# Designing a nanobody against a bacterial DUF1844 domain-containing protein

The target is a bacterial DUF1844 domain-containing protein, and the sequence shown may be one domain of it.

Target sequence: MADQDSNLPQKAPSVYDHIAMMIQQMAHVCWAKLGLQPDTITGKLEQNLEEAKVAIDVVASLVRVLEPQLDEEDRRQLQGMLRDLRLNFVQKSTEASS

Starting nanobody (VHH), numbered sequentially along the chain: QVQLVESGGGLVQAGGSLRLSCAASERLSRFNPMGWFRQAPGKEREFVAAIIWNEGFTDYADSVKGRFTISRDNNKNTISLQMNSLKPEDTAVYYCAAIPPGGPYNLEAGYDHWGQGTQVTVSS

All structures and binding effects described here are computed predictions, not measurements.

## Round 1

The first replacements are Trp53 to Asn in the binder's CDR2 and Gly102 to Thr in CDR3. The starting design, which is the current lead, cannot be placed reliably on the target, so neither residue has known contacts.

The pair is predicted to be unfavorable for binding and is dropped. The variant's position is also uncertain. Losing an aromatic surface or restricting a flexible glycine could each do harm, but the effects cannot be separated.

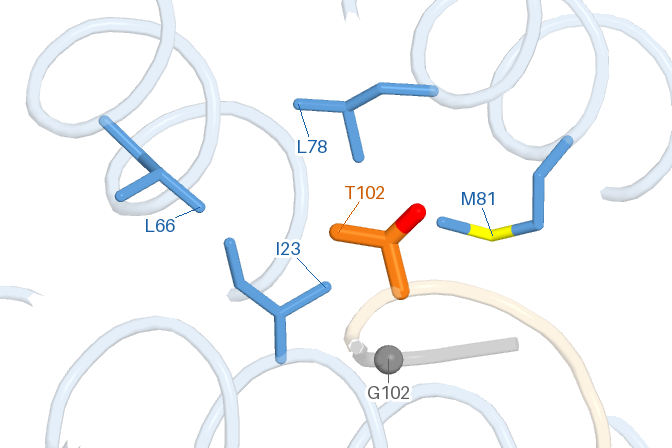
Gly102 to Thr near the target's Ile23, Leu66, Leu78 and Met81, with the old binder laid onto the new pose, the old side chain gray, the new one orange and target residues blue. Only one of the repeated predictions is pictured each time, with dashes for its possible hydrogen bonds; the description keeps to bonds found in a majority of the models.

## Round 2

Arg30 in CDR1 changes to Tyr, and Phe57 in CDR2 to Val, both without established contacts.

Relative to the current lead, these replacements make a poorer predicted binder and are discarded. One removes a positive charge and the other a ring, but with no dependable model of the complex, the cause remains open.

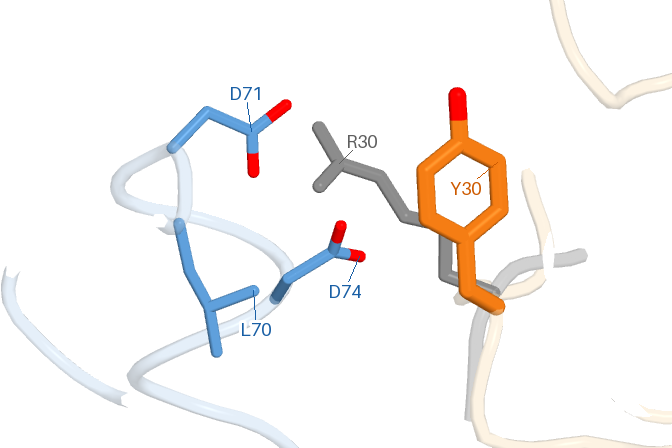
Arg30 to Tyr, with the target's Leu70, Asp71 and Asp74.

## Round 3

Pro101 in CDR3, whose partners are likewise unknown, changes to Leu.

Against the target, the variant is expected to perform on par with the current lead, which stays. Neither design docks convincingly, so the tie says little about this position.

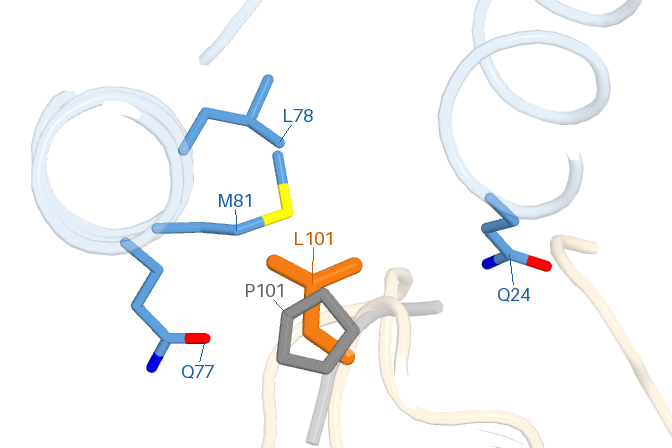
Pro101 to Leu, with the target's Gln24, Gln77, Leu78 and Met81.

## Round 4

Gly56 in CDR2 and Pro104 in CDR3 both change to Asp. Neither has an assigned contact.

The pair is predicted to be neutral for binding and is not kept. Contacts do emerge, with Asp56 against the target's Pro13 and Asp104 against its His28, but they bring no clear advantage.

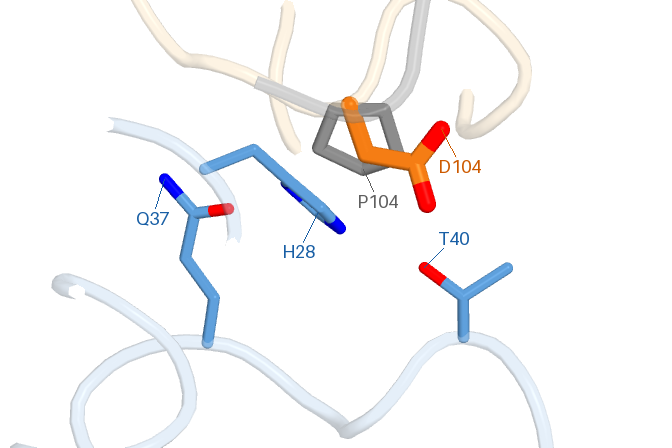
Pro104 to Asp, with the target's His28, Gln37 and Thr40.

## Round 5

Ile52 in CDR2 changes to Val, and Pro104 to Ser, again without known contacts.

These replacements yield a modelled binder equivalent to the current lead, which is retained. The docking stays unresolved and offers no structural explanation.

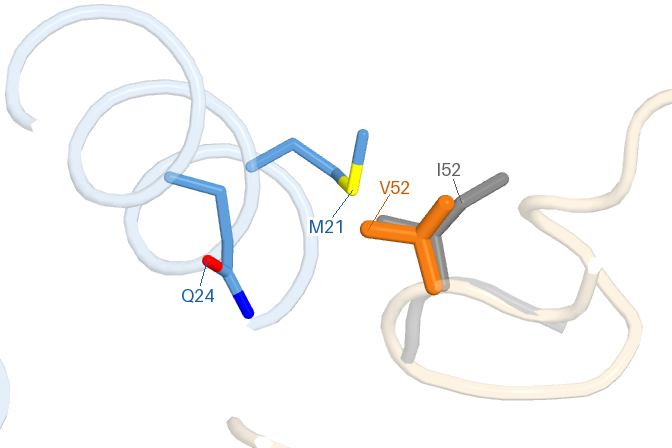
Ile52 to Val, with the target's Met21 and Gln24.

## Round 6

Two CDR3 neighbors with no established partners change together: Gly103 to Ile and Pro104 to Asp.

The variant is predicted to perform better than the current lead and takes its place. Ile103 rests against the target's Trp31, and Asp104 against its His28. A hydrophobic side chain on the broad tryptophan ring plausibly anchors the loop. Asp104 brought no gain in round 4, which hints at Ile103, although neither is tested alone here.

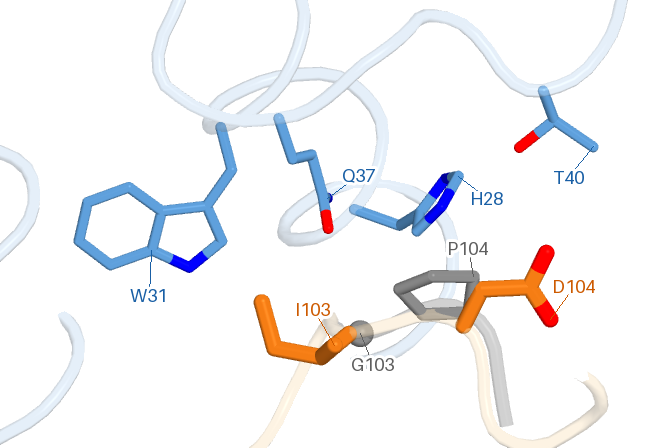
Pro104 to Asp and Gly103 to Ile, with the target's His28, Trp31, Gln37 and Thr40.

## Round 7

Ser29 in CDR1 changes to Gly. The serine hydrogen-bonds to the target's Asp74 and lies against its Gln77.

The replacement is computed to be neutral for binding, and Ser29 stays. Glycine only grazes those residues, while the binder's Arg27 gains a salt bridge to target Asp74 and the backbones of binder Leu28 and Phe31 bond to target Gln77. These gains may offset the losses, which include the bond from binder Gly102 to target Gln37.

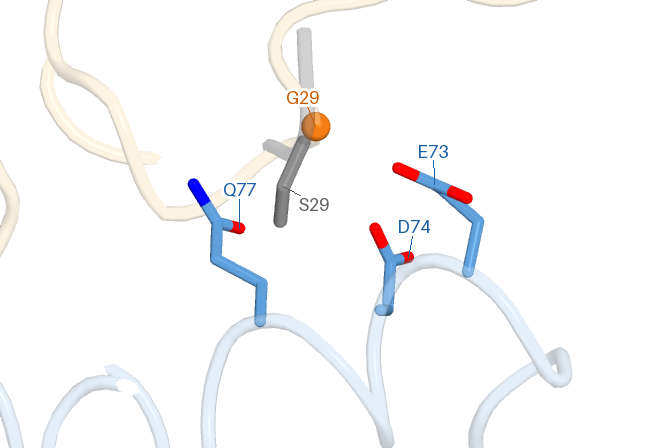
Ser29 to Gly, with the target's Glu73, Asp74 and Gln77.

## Round 8

Phe57 changes to Leu, and Pro101 to Ser. The phenylalanine covers the target's Pro13, Asp17, His18 and Met21, while the proline sits against its Gln77 and Met81.

Relative to the current lead, the pair makes a far poorer predicted binder and is rejected. The nanobody no longer has a reliable position. Either the missing aromatic ring or the loss of proline's rigidity and nonpolar surface could be responsible.

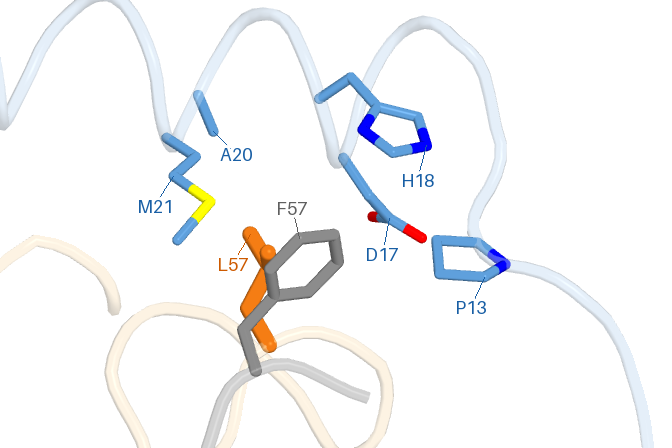
Phe57 to Leu, with the target's Pro13, Asp17, His18, Ala20 and Met21.

## Round 9

Phe57, still lying over the target's Pro13, Asp17, His18 and Met21, changes to Tyr.

The variant is expected to perform on par with the current lead and is not adopted. Tyrosine keeps those contacts except His18. Its hydroxyl finds no hydrogen-bond partner on the target, so it probably acts much like phenylalanine.

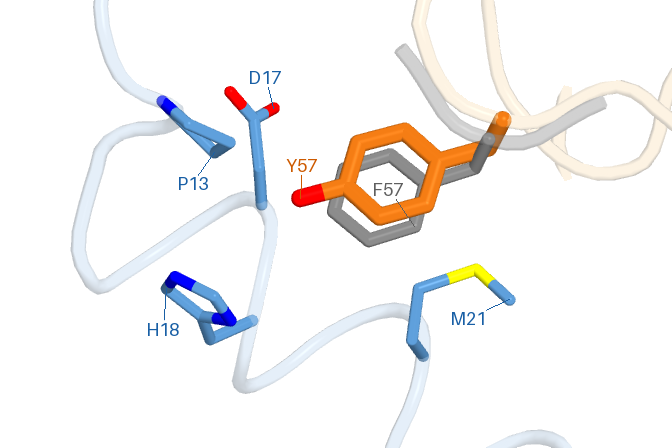
Phe57 to Tyr, with the target's Pro13, Asp17, His18 and Met21.

## Round 10

Ile103, which leans on the target's Trp31, changes to Arg.

The replacement is predicted to be favorable for binding and enters the current lead. Arginine keeps the Trp31 contact and adds a hydrogen bond to the backbone of the target's Leu36. Its long chain can lie along a ring while its tip donates a bond. This apparently outweighs the loss of hydrogen bonds from binder Asn54 and Thr69 to target Asp17 and Asn7, respectively.

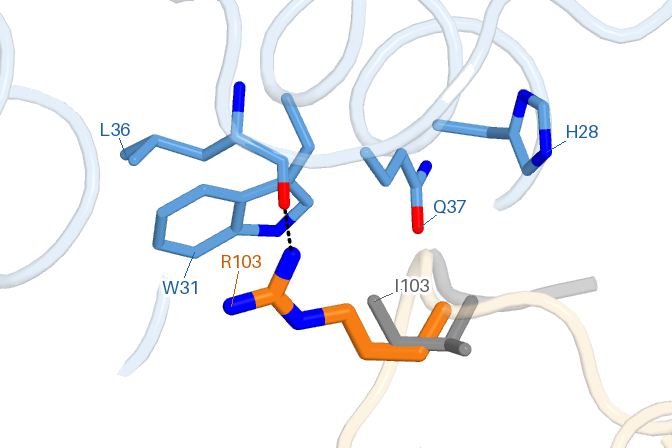
Ile103 to Arg, with the target's His28, Trp31, Leu36 and Gln37.

## Round 11

Ile52 changes to Val, this time alone. The isoleucine contacts the target's Met21 and Gln24.

The result is a predicted binder equivalent to the current lead, so Ile52 remains. Valine, one carbon smaller, still meets Met21 but no longer Gln24, suggesting that the latter contact contributes little.

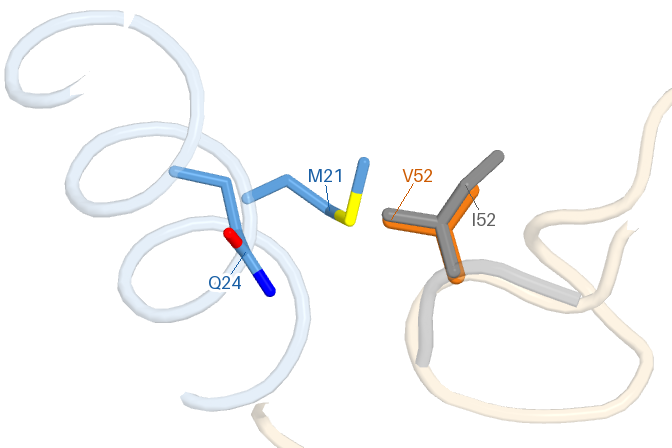
Ile52 to Val, with the target's Met21 and Gln24.

## Round 12

Gly102 changes to Ser. The glycine's backbone hydrogen-bonds to the target's Gln24 and Gln37.

Against the target, the variant is predicted to perform far worse than the current lead and is discarded. No trustworthy binding arrangement remains. Serine has the same backbone bonding groups, so the likely trouble is a lack of room or a loop shape that only glycine adopts easily. That would also fit the threonine variant in round 1.

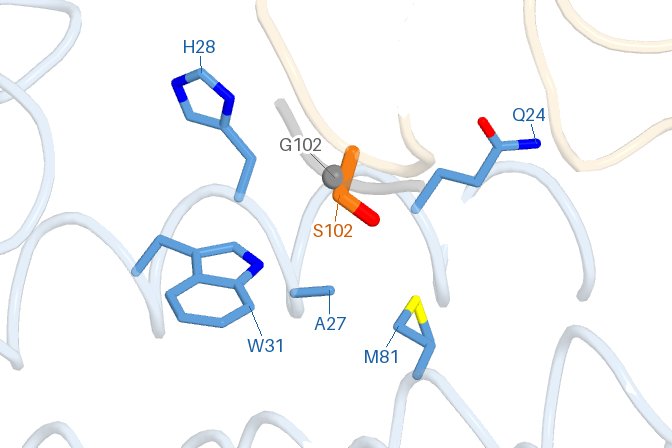
Gly102 to Ser, with the target's Gln24, Ala27, His28, Trp31 and Met81.

## Round 13

Phe31 in CDR1 changes to Val, and Gly102 and Asp104 both to Leu. Phe31 nestles among the target's Ala20, Leu66, Leu70, Asp74 and Leu78, with a backbone bond to its Gln24. Gly102 bonds to the target's Gln24 and Gln37, while Asp104 only brushes its His28 and Gln37.

The combination is computed to be strongly unfavorable for binding and is dropped. The docking becomes uncertain. Given round 12, replacing Gly102 could suffice, though valine may also underfill the phenylalanine's largely hydrophobic site.

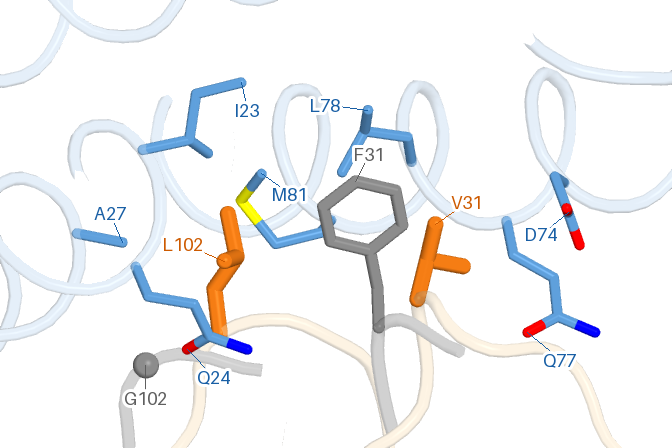
Gly102 to Leu and Phe31 to Val, with target residues including Ile23, Gln24, Ala27, Leu78 and Met81.

## Round 14

Gly110 in CDR3, which has no persistent contact with the target, changes to Phe.

This replacement makes a better predicted binder than the current lead and is carried forward. The ring settles against the target's Gln37 and Pro38. Aromatic rings pair well with proline and with flat amide groups, so the gain probably comes from covering this loop.

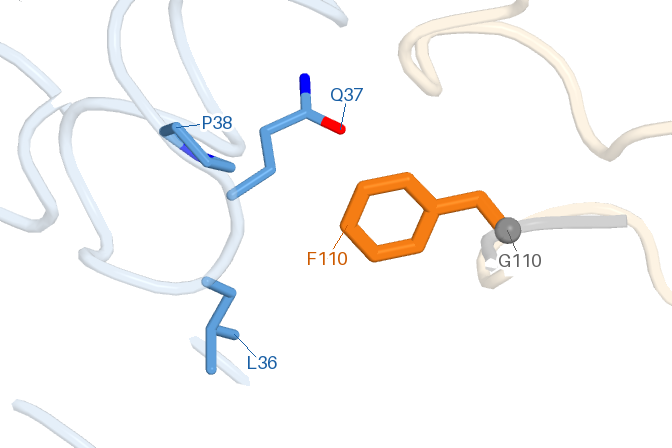
Gly110 to Phe, with the target's Leu36, Gln37 and Pro38.

## Round 15

Leu28 in CDR1 changes to Ile, Phe57 to Asn, and Asn106 in CDR3 to Arg. Only Phe57 has steady contacts, now with the target's Pro13 and Met21.

The variant is expected to perform better than the current lead and succeeds it with all three replacements. Asn57 touches only Met21, Ile28 and Arg106 make no lasting contacts, and the binder's Arg30 loses some packing against target Asp74. The contacts do not explain the gain, and no single replacement can be credited. A ring at position 57 does appear dispensable, which casts some suspicion on Pro101 to Ser in round 8.

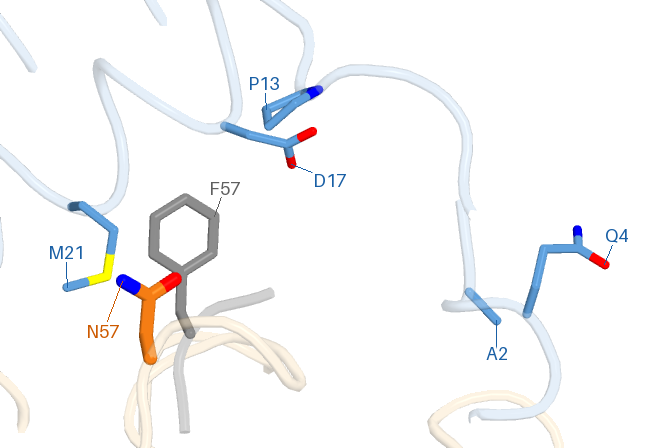
Phe57 to Asn, with the target's Ala2, Gln4, Pro13, Asp17 and Met21.

## Round 16

Arg30 changes to Ile, Asn54 in CDR2 to Phe, and Phe110 to Ser. Arg30 forms a salt bridge and a backbone hydrogen bond with the target's Asp74, Asn54 has no steady partner, and Phe110 lies on the target's Gln37.

The set is predicted to be highly unfavorable for binding and is rejected. Ile30 and Ser110 hardly reach the former partners. Phe54 meets the target's Asp17 and Met21, but binder Ile52 and Asn57 lose hold of that methionine, and binder Trp53 loses its bond to that aspartate. The missing charge pair, the missing ring and a disturbed CDR2 may all contribute.

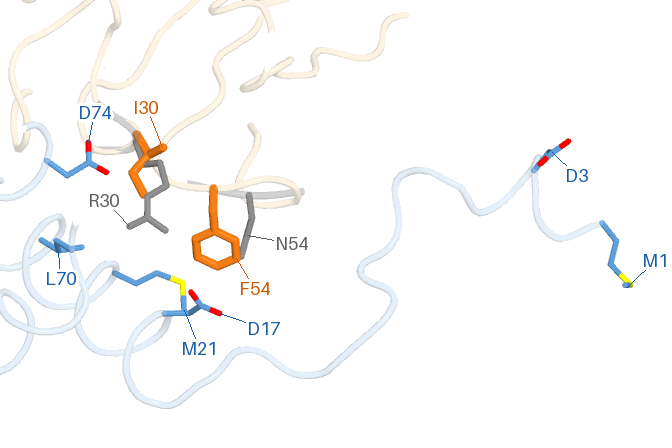
Arg30 to Ile and Asn54 to Phe, with target residues including Asp17, Met21, Leu70 and Asp74.

## Round 17

Arg103 changes to Ser. The arginine lies along the target's Trp31 and bonds to the backbone of its Leu36.

Relative to the current lead, this makes a much poorer predicted binder, and Arg103 is kept. Serine loses both contacts and bonds to the target's Gln37, while the binder's Gly102 loses its own bond to that residue. Binder Asp104 gains contact with target His28, evidently too little to compensate. Position 103 seems to need enough bulk to cover Trp31, which both isoleucine and arginine provide.

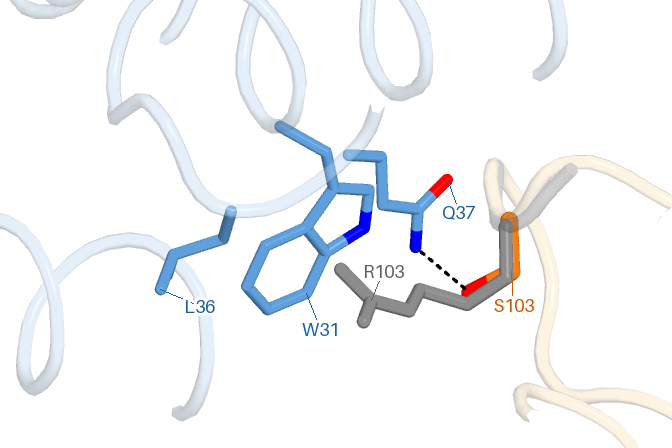
Arg103 to Ser, with the target's Trp31, Leu36 and Gln37.

## Round 18

Asn57, which touches the target's Met21, changes to Asp.

The variant is modelled as performing on par with the current lead, which is unchanged. The similarly shaped aspartate keeps the Met21 contact, suggesting that a negative charge matters little here.

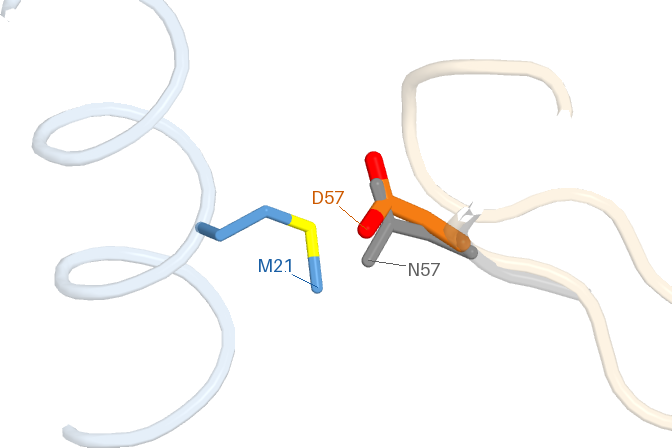
Asn57 to Asp, with the target's Met21.

## Round 19

Phe31 changes to Leu, and both Pro33 in CDR1 and Gly102 change to Arg. Phe31 occupies the site around the target's Ala20, Leu66, Leu70, Asp74 and Leu78, with a backbone bond to its Gln24. Pro33 skims that glutamine, and Gly102 bonds to it and to target Gln37.

The combination is predicted to be strongly unfavorable for binding and is not kept. The nanobody cannot be placed with confidence. Losing Gly102 is again a sufficient possible cause, so the effects of Leu31 and Arg33 remain unknown.

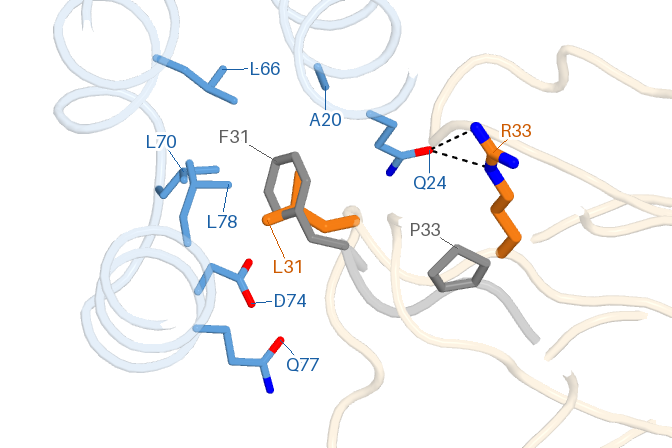
Phe31 to Leu and Pro33 to Arg, with target residues including Ala20, Gln24, Leu66, Leu70 and Leu78.

## The best design

The best design comes from round 15. It carries Leu28 to Ile, Phe57 to Asn, Gly103 to Arg, Pro104 to Asp, Asn106 to Arg and Gly110 to Phe. It is predicted to bind far better than the start, with a confidently modelled interface.

Final sequence: QVQLVESGGGLVQAGGSLRLSCAASERISRFNPMGWFRQAPGKEREFVAAIIWNEGNTDYADSVKGRFTISRDNNKNTISLQMNSLKPEDTAVYYCAAIPPGRDYRLEAFYDHWGQGTQVTVSS

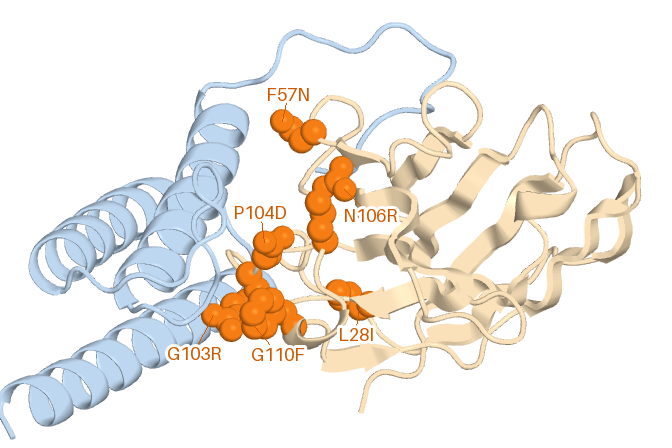
The whole final complex, with the target pale blue, the binder pale orange and side chains that differ from the start as orange spheres.

## What this target wants from a binder

The clearest preferences lie in the binder's CDR3. The predictions favor glycine at 102, bonding through its backbone to the target's Gln24 and Gln37. At 103 they favor arginine, which covers the target's Trp31 and reaches its Leu36 backbone, and at 110 a phenylalanine against its Gln37. Alongside these, binder Pro101 meets target Gln77 and Met81, the backbone of binder Asp104 bonds to target Gln37, and binder Leu107 touches target Pro38.

In CDR1, the modelled interface pairs the binder's Arg27 with the target's Asp71 and Asp74, and its Arg30 with that same Asp74, while binder Phe31 fills a leucine-rich site. Positive charges and a large hydrophobic ring look suitable here, though none is tested alone. In CDR2, Trp53 bonds to the target's Asp17 and covers its Ala20 and Met21. Nearby there is latitude: binder position 52 accepts isoleucine or valine, and 57 tolerates tyrosine for phenylalanine or aspartate for asparagine.

The predictions argue most directly against adding a side chain at binder position 102 or shortening Arg103 to serine. More tentatively, since the evidence comes from combined replacements, they favor keeping Arg30, Phe31, Trp53 and Pro101.